Scientist: How does a small helical binder fit a site where aromatic rings, which favor burial, lie among charged and polar groups that need water or a partner? The target is a bacterial ClbS/DfsB family four-helix bundle protein.

Its sequence is: MNVPQTKSELLLAIDKNFNKLISYLNAIPPELTLDNSMDGHCKGTEMSVRDLVSYLLGWNTLVVKWITSDGKGLPVNFPETGFKWNQLGLLAQKFYSDYSELDYNALITELEEVKDEIVKLIDGLTDDALYAKPWYTKWTMGRMISFNTSSPYANANGRLRKWAKNNSISLK

The starting minibinder is: MRKLTPAQEERAEELLQEIYFIHHQLEENTNYSEKLRKELRKAKGEAKKEAKAVKPGQDTSFLKKF

Predicted starting complex, target first:
């Protein structure tokens, strides 16, 4: 099954896809991560490997924000305050800018830390909290988490394999 | 153009945002399993059908791009 439908499946999908992602990212020499040589998330744009990490860090940070705000009884503005789903190109640019002062290894460390926070939040939730009812429109909390964690990790792994092939870099 | 009630405007906007969300998932995650892609396409179709029903007498031709 490719889409997690239980807490246990969600945690396994995150672990599997994130471990592969980190393995790939650690195999890339940091000096090669600044070139705008990957297809970007918006049609007709380009990004760097560094931008990809910033993108994932931004989305994972939003997932933490969504869950923690909801747990405090605060309103959640999806995808982010000041952004609508038809403005995701602008949101990606914001993420690239938000982390622009971190070097590549620092970005990886931040991504590892936010992924660990997401796992901790999931561990504190029940299967019912994650999957028994809609949370955002018709989508369960567990589906919203996987759409913005494990699935993007897998998608990023594919982007990195393509980029590495095009640039003759071994990801092992 | 016939004006929608505030409740109709809110519901129409919610549906449009859901359509954008699903469209984004389909475009960004093309390597998803066929089961997931079928679920996303069905959900998009349902949202589009409801959006057209919420906006009687309104131009909904923009929904064709989704």
């Amino acid at each position: 099954m490719n889409v997690p439908q239980t807490k246990s499946e969600l945690l396994l999908a995150i672990d599997k896809n994130f471990n592969k992602l980190i393995s790939y990212l650690n195999a890339i020499p940091p000096e090669l991560t600044l070139d705008n040589s990957m297809d970007g998330h918006c049609k007709g744009t380009e990004m760097s490997v560094r931008d990809l990490v910033s993108y994932l860090l931004g989305w994972n940070t939003l997932v933490v924000k969504w869950i923690t705000s909801d747990g405090k009884g605060l309103p959640v503005n999806f995808p982010e305050t000041g952004f609508k789903w038809n403005q995701l190109g602008l949101l990606a640019q914001k993420f690239y800018s938000d982390y622009s002062e971190l070097d590549y290894n620092a970005l990886i460390t931040e991504l590892e830390e936010v992924k660990d926070e997401i796992v901790k939040l999931i561990d504190g939730l029940t299967d019912d909290a994650l999957y028994a009812k809609p949370w955002y429109t018709k989508w369960t909390m567990g589906r919203m988490i996987s759409f913005n964690t494990s699935s993007p990790y897998a998608n990023a792994n594919g982007r990195l394999r393509k980029w590495a092939k095009n640039n003759s870099i071994s990801l092992k | 153009m016939r004006k929608l009630t505030p409740a109709q405007e809110e519901r129409a906007e919610e549906l449009l945002q859901e359509i954008y969300f699903i469209h984004h998932q389909l475009e960004e995650n093309t390597n998803y399993s066929e089961k997931l892609r079928k679920e996303l396409r069905k959900a998009k179709g349902e949202a589009k059908k409801e959006a057209k029903a919420v906006k009687p007498g309104q131009d909904t031709s923009f929904l064709k791009k989704f």

Colleague: It has to balance shape and polarity. All the structures and outcomes here come from computational prediction, and no binding is measured in an assay. Each candidate is compared with the parent sequence, meaning the best design so far.

Scientist: What does P56E do, in a binder loop?

Colleague: It comes out far behind in the prediction. P56 has no stable contact with the target, yet with glutamate the binder cannot be placed reliably. The contacts don't explain this; an effect on the binder's own loop is possible.

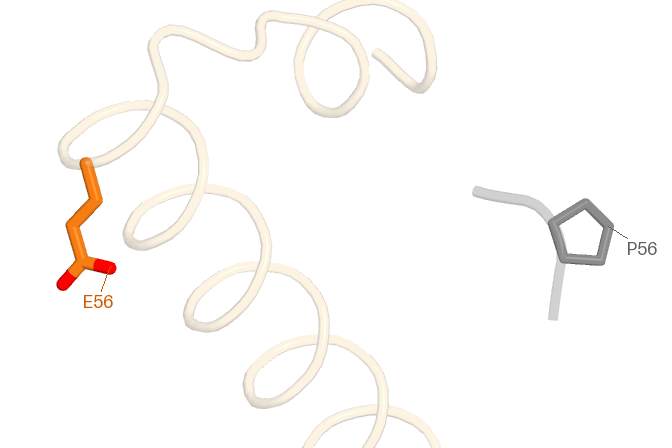
P56E overlaid on the parent's pose, with the old side chain gray and the new one orange; target residues, blue in other close-ups, are too distant to appear. Throughout, dashed lines are the polar contacts of just the one model drawn; some don't hold up in repeat predictions, and the text doesn't count them.

Scientist: And E18R/F21Y, in the first helix?

Colleague: That pair also falls far behind, with no dependable pose. In the parent, E18 grazes the target's T137 and K138, while F21 nestles among its W85, W139, M144 and F147. Burying a hydroxyl there may be costly, as may putting arginine near lysine, but the effects aren't separable.

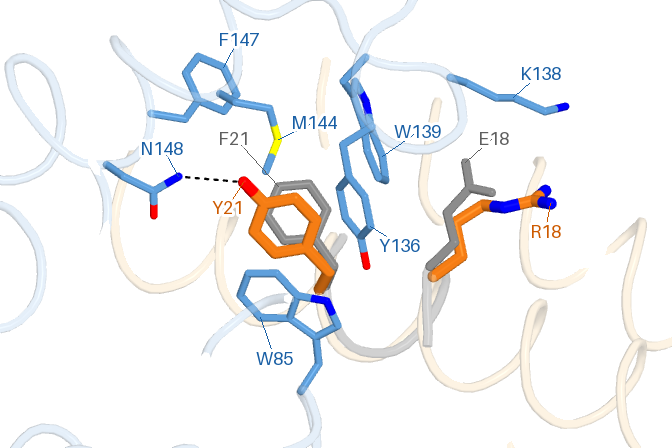
E18R/F21Y with target residues including W85, K138, W139, M144 and F147.

Scientist: What about Y20L/Q25L, on the same helix?

Colleague: The prediction puts it behind. Binder L20 still lies against the target's W85 and N86, and L25 against F147. Binder H24 and N29 gain contacts, but F21 loses target F147, so the leucines may shift the helix to a poorer fit.

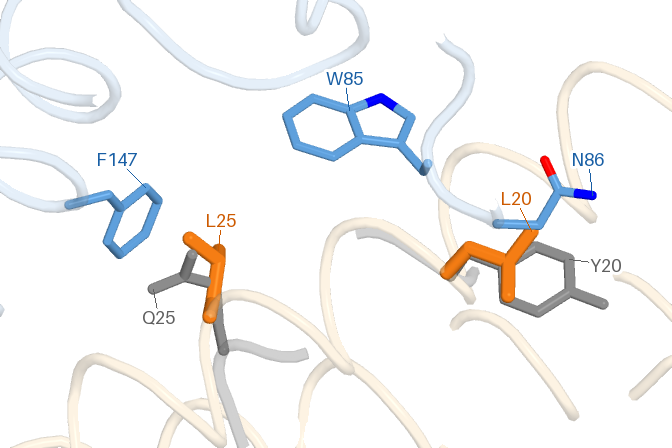
Y20L/Q25L with target W85, N86 and F147.

Scientist: How does E13W/Y32F fare, in the first helix and the loop after it?

Colleague: It comes out about level, so the parent sequence stays. Tryptophan rests against target K84 where glutamate forms a salt bridge. Phenylalanine gives up tyrosine's hydrogen bond to target S151 but touches both S151 and F147. Neither polar interaction seems indispensable.

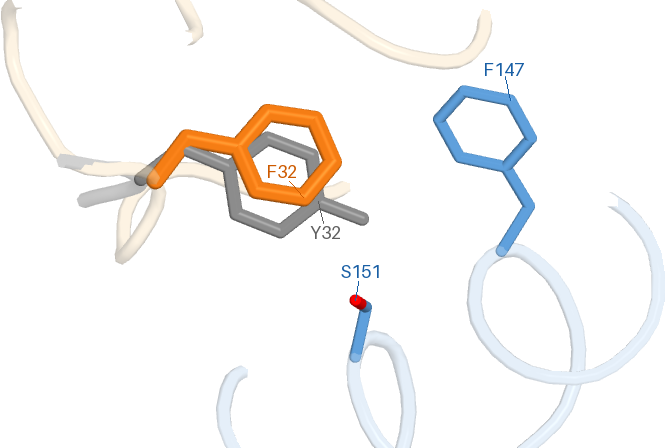
Y32F with target F147 and S151.

Scientist: And A43M, in the second helix?

Colleague: This candidate lands far behind in the prediction. Binder A43 sits against target W139, and with methionine no convincing complex emerges. There is probably too little room beside the ring for a long side chain.

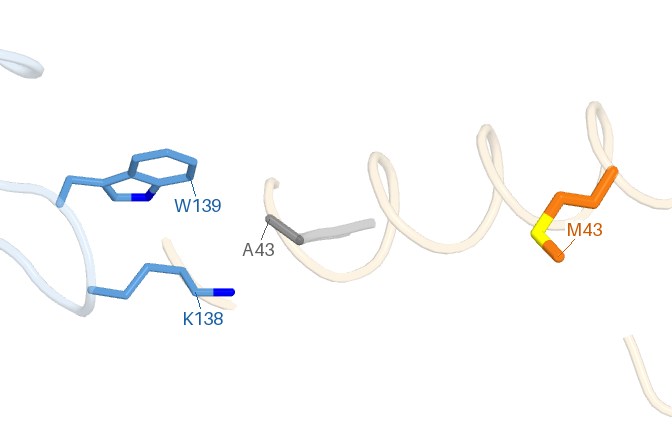
A43M overlaid on the parent's pose, with target K138 and W139.

Scientist: What happens with H24M/N29Q, around the end of the first helix?

Colleague: It comes out behind. The parent's H24 contacts target L88, and its N29 brushes target S151 and P152. The candidate's placement is uncertain, so I can't tell whether losing the ring or lengthening the amide is responsible.

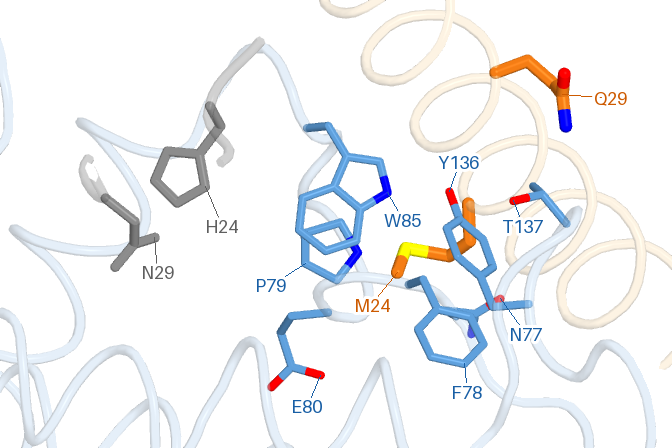
H24M/N29Q overlaid on the parent's pose, with target residues including F78, W85 and Y136.

Scientist: And E13D/E28L, both in the first helix?

Colleague: The prediction is roughly unchanged, and neither replacement is kept. Aspartate preserves the salt bridge to target K84. Leucine loses glutamate's hydrogen bond to target Y55 and only skims that area. Binder L36 gains target W139, but binder K42 approaches the like-charged target K138, so gains and losses may cancel.

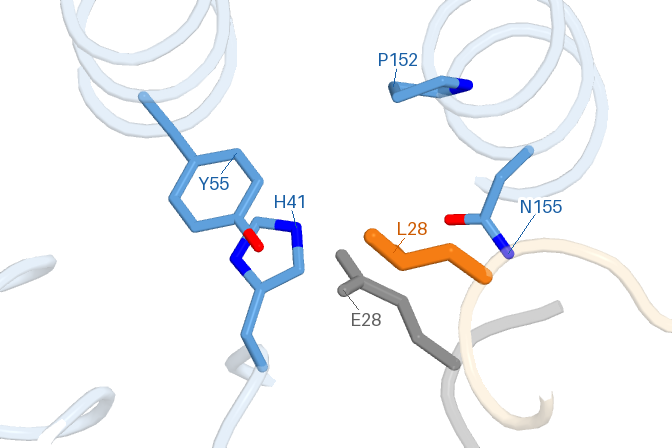
E28L with target H41, Y55, P152 and N155.

Scientist: What about N29H/Y32N, in the connecting loop?

Colleague: That comes out far behind in the prediction, without a reliable pose. In the parent, N29 lies lightly against the target and Y32 leans on target S151, hydrogen bonding to it. Asparagine may be too small and polar to stand in, though the histidine could also be responsible.

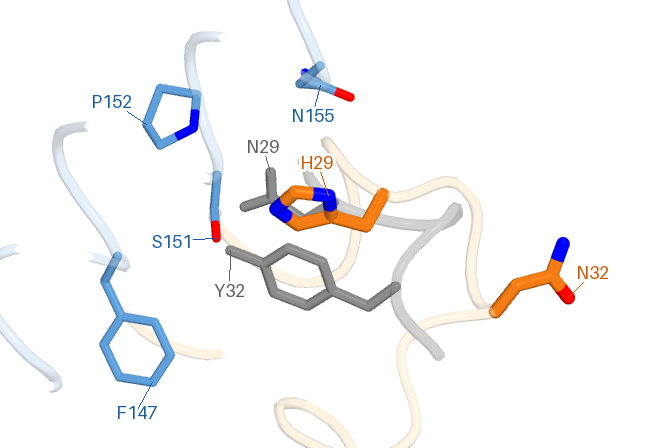
N29H/Y32N overlaid on the parent's pose, with target F147, S151, P152 and N155.

Scientist: And Q8E/A43S, one in each helix?

Colleague: It comes out ahead and becomes the parent sequence. Binder position 8 makes no lasting target contact either way. Serine keeps alanine's contact with target W139, and also touches and hydrogen bonds to K138. A small side chain with a hydroxyl plausibly suits a spot where methionine seems too large, although Q8E may contribute.

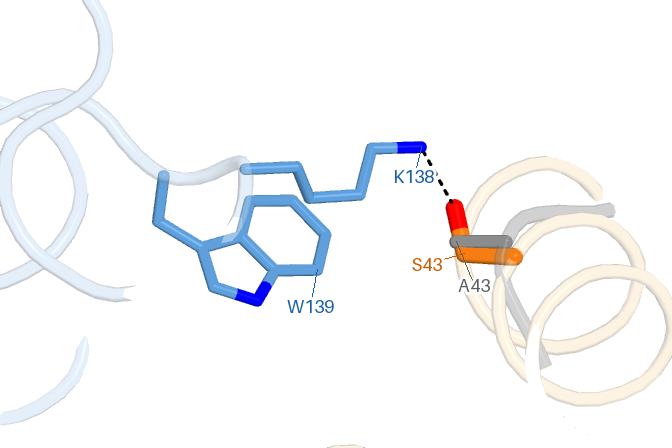
A43S with target K138 and W139.

Scientist: What does L36T do, early in the second helix?

Colleague: It moves ahead in the prediction and is carried forward. Threonine touches target V3 just as leucine does. Binder Y32 gains target F147, while E18 and S43 lose their packing against target T137 and W139, respectively. The smaller side chain may let the binder settle differently, but the contacts give no clear reason.

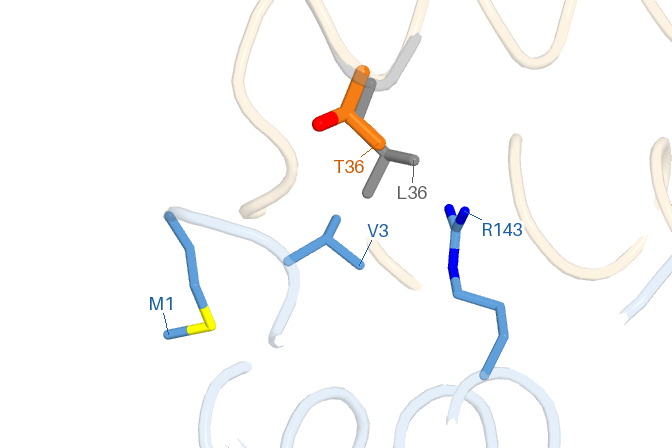
L36T with target M1, V3 and R143.

Scientist: How about F21V/E28V, in the first helix?

Colleague: This one falls behind. Binder V21 reaches only target W85, giving up W139, M144 and F147. V28 stays against target H41 and keeps its backbone bond to N155, but loses the hydrogen bonds to H41 and Y55. Despite new hydrogen bonds nearby, I suspect valine leaves the hydrophobic cluster underfilled, though neither replacement is isolated.

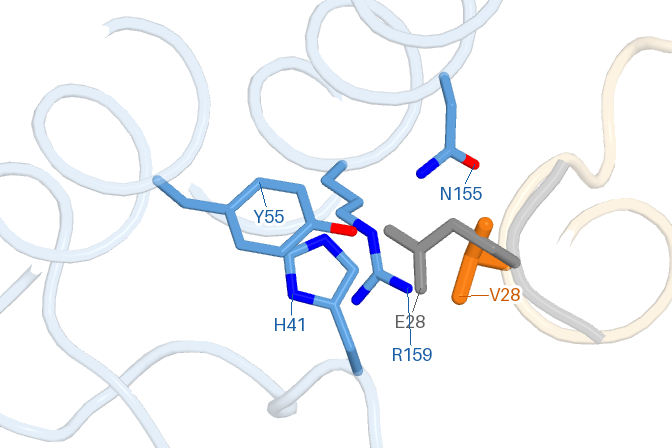
E28V with target H41, Y55, N155 and R159.

Scientist: And Y32M/E46F, in the loop and second helix?

Colleague: It is about even with the parent sequence, which stays. Methionine drops tyrosine's contacts with target F147 and S151, and phenylalanine drops glutamate's faint contact with K138. Binder N29 gains a hydrogen bond to target S151, which may compensate.

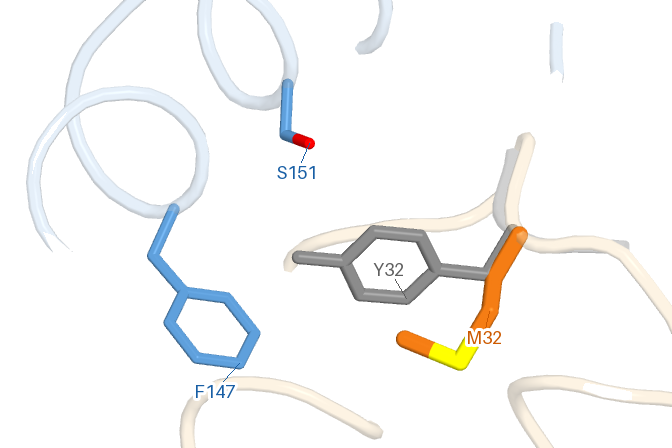
Y32M with target F147 and S151.

Scientist: What about E18F/S33M, in the first helix and the loop?

Colleague: The prediction leaves it far behind, with no trustworthy placement. The parent's E18 lies against target K138, while its S33 has no consistent partner. Swapping an acid for a bulky ring beside lysine may hurt, but methionine could also disturb the loop.

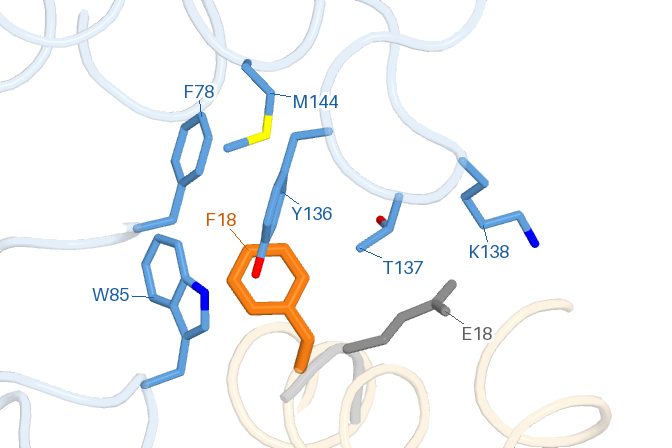
E18F overlaid on the parent's pose, with target residues including W85, T137 and K138.

Scientist: And I22T/Y32R, in those same segments?

Colleague: It too comes out far behind, and its pose is unresolved. Binder I22 normally covers target W139, and Y32 meets target F147 and S151. Threonine offers less hydrophobic surface, and arginine may bring positive charge near target R143. Either could matter.

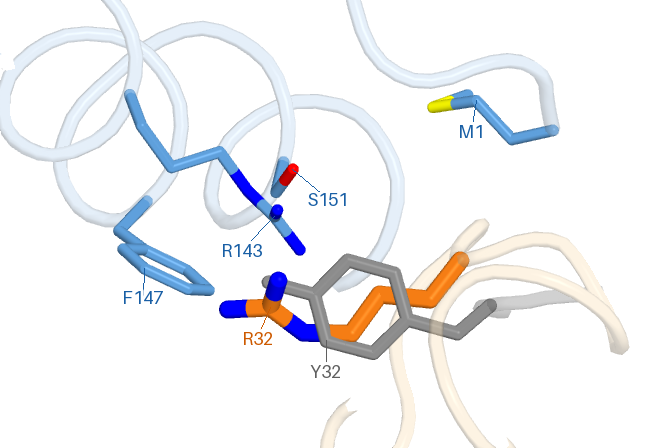
Y32R overlaid on the parent's pose, with target M1, R143, F147 and S151.

Scientist: How does E28A/P56Y fare, at the first helix's end and in the distant loop?

Colleague: It comes out ahead in the prediction, and both replacements are kept. Alanine loses the hydrogen bonds to target H41 and Y55 but still touches H41, and its backbone now bonds to R159 as well as N155. Binder N29 and T30 gain hydrogen bonds to target S151 and N155, respectively. A small side chain may let the loop draw closer. Binder Y56 makes no regular target contact, though an indirect contribution is possible.

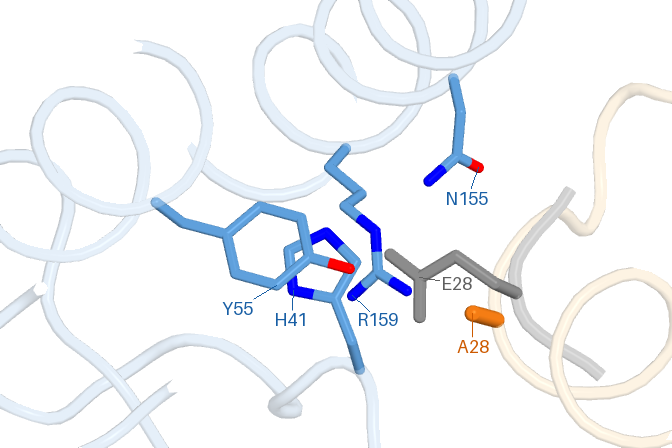
E28A with target H41, Y55, N155 and R159.

Scientist: And Y20F/Q25V, in the first helix?

Colleague: That candidate comes out behind. Binder F20 retains target W85 and N86, and V25 retains F147. However, binder A28 loses target H41 and R159, and N29 loses its hydrogen bond to target S151, although Y32 gains one. The replacements may unsettle the neighboring loop.

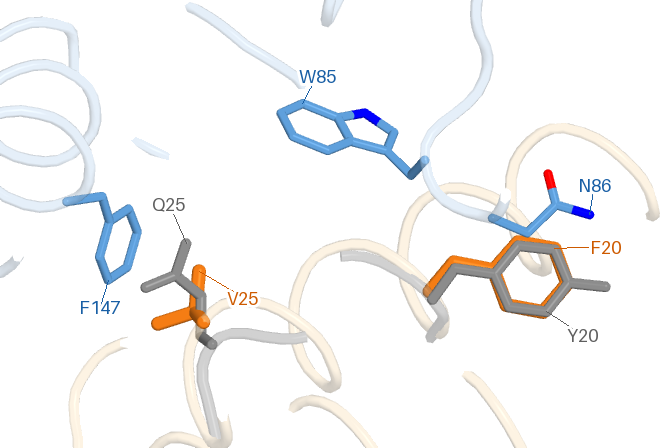
Y20F/Q25V with target W85, N86 and F147.

Scientist: Which design is best overall?

Colleague: The one carrying Q8E/E28A/L36T/A43S/P56Y, which comes out far ahead of the start and has a confidently predicted interface.

Its sequence is: MRKLTPAEEERAEELLQEIYFIHHQLEANTNYSEKTRKELRKSKGEAKKEAKAVKYGQDTSFLKKF

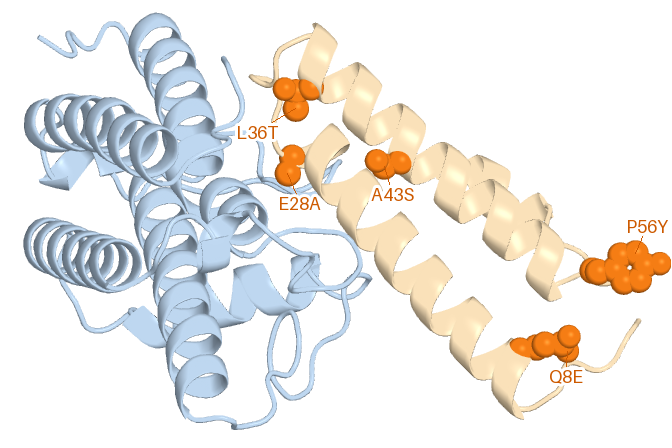
The whole final complex, with the target pale blue, the binder pale orange and side chains that differ from the start as orange spheres.

Scientist: So what does this target want from a binder?

Colleague: The predictions favor a helix covering its aromatic patch. Binder F21 sits among target W85, W139, M144 and F147, flanked by Q17 and Y20 on W85, I22 on W139, H24 on L88, and Q25 on F147, which L40 also reaches from the second helix. Polar partners line the rim: binder E18 hydrogen bonds to target T137 and W139, and E39 pairs with target R143.

They also favor compact side chains: serine at binder position 43 beside target K138, threonine at 36 beside V3, and alanine at 28, where the backbone and following loop hydrogen bond around target N155. Binder positions 13 and 32 allow some variety, with phenylalanine or methionine tolerated at 32.

The clearest things to avoid are methionine at 43 and glutamate at 56. With less certainty, because the replacements come in pairs, the predictions also disfavor changing binder F21, altering Y20 together with Q25 or H24 together with N29, and placing a ring at 18, threonine at 22, or asparagine or arginine at 32.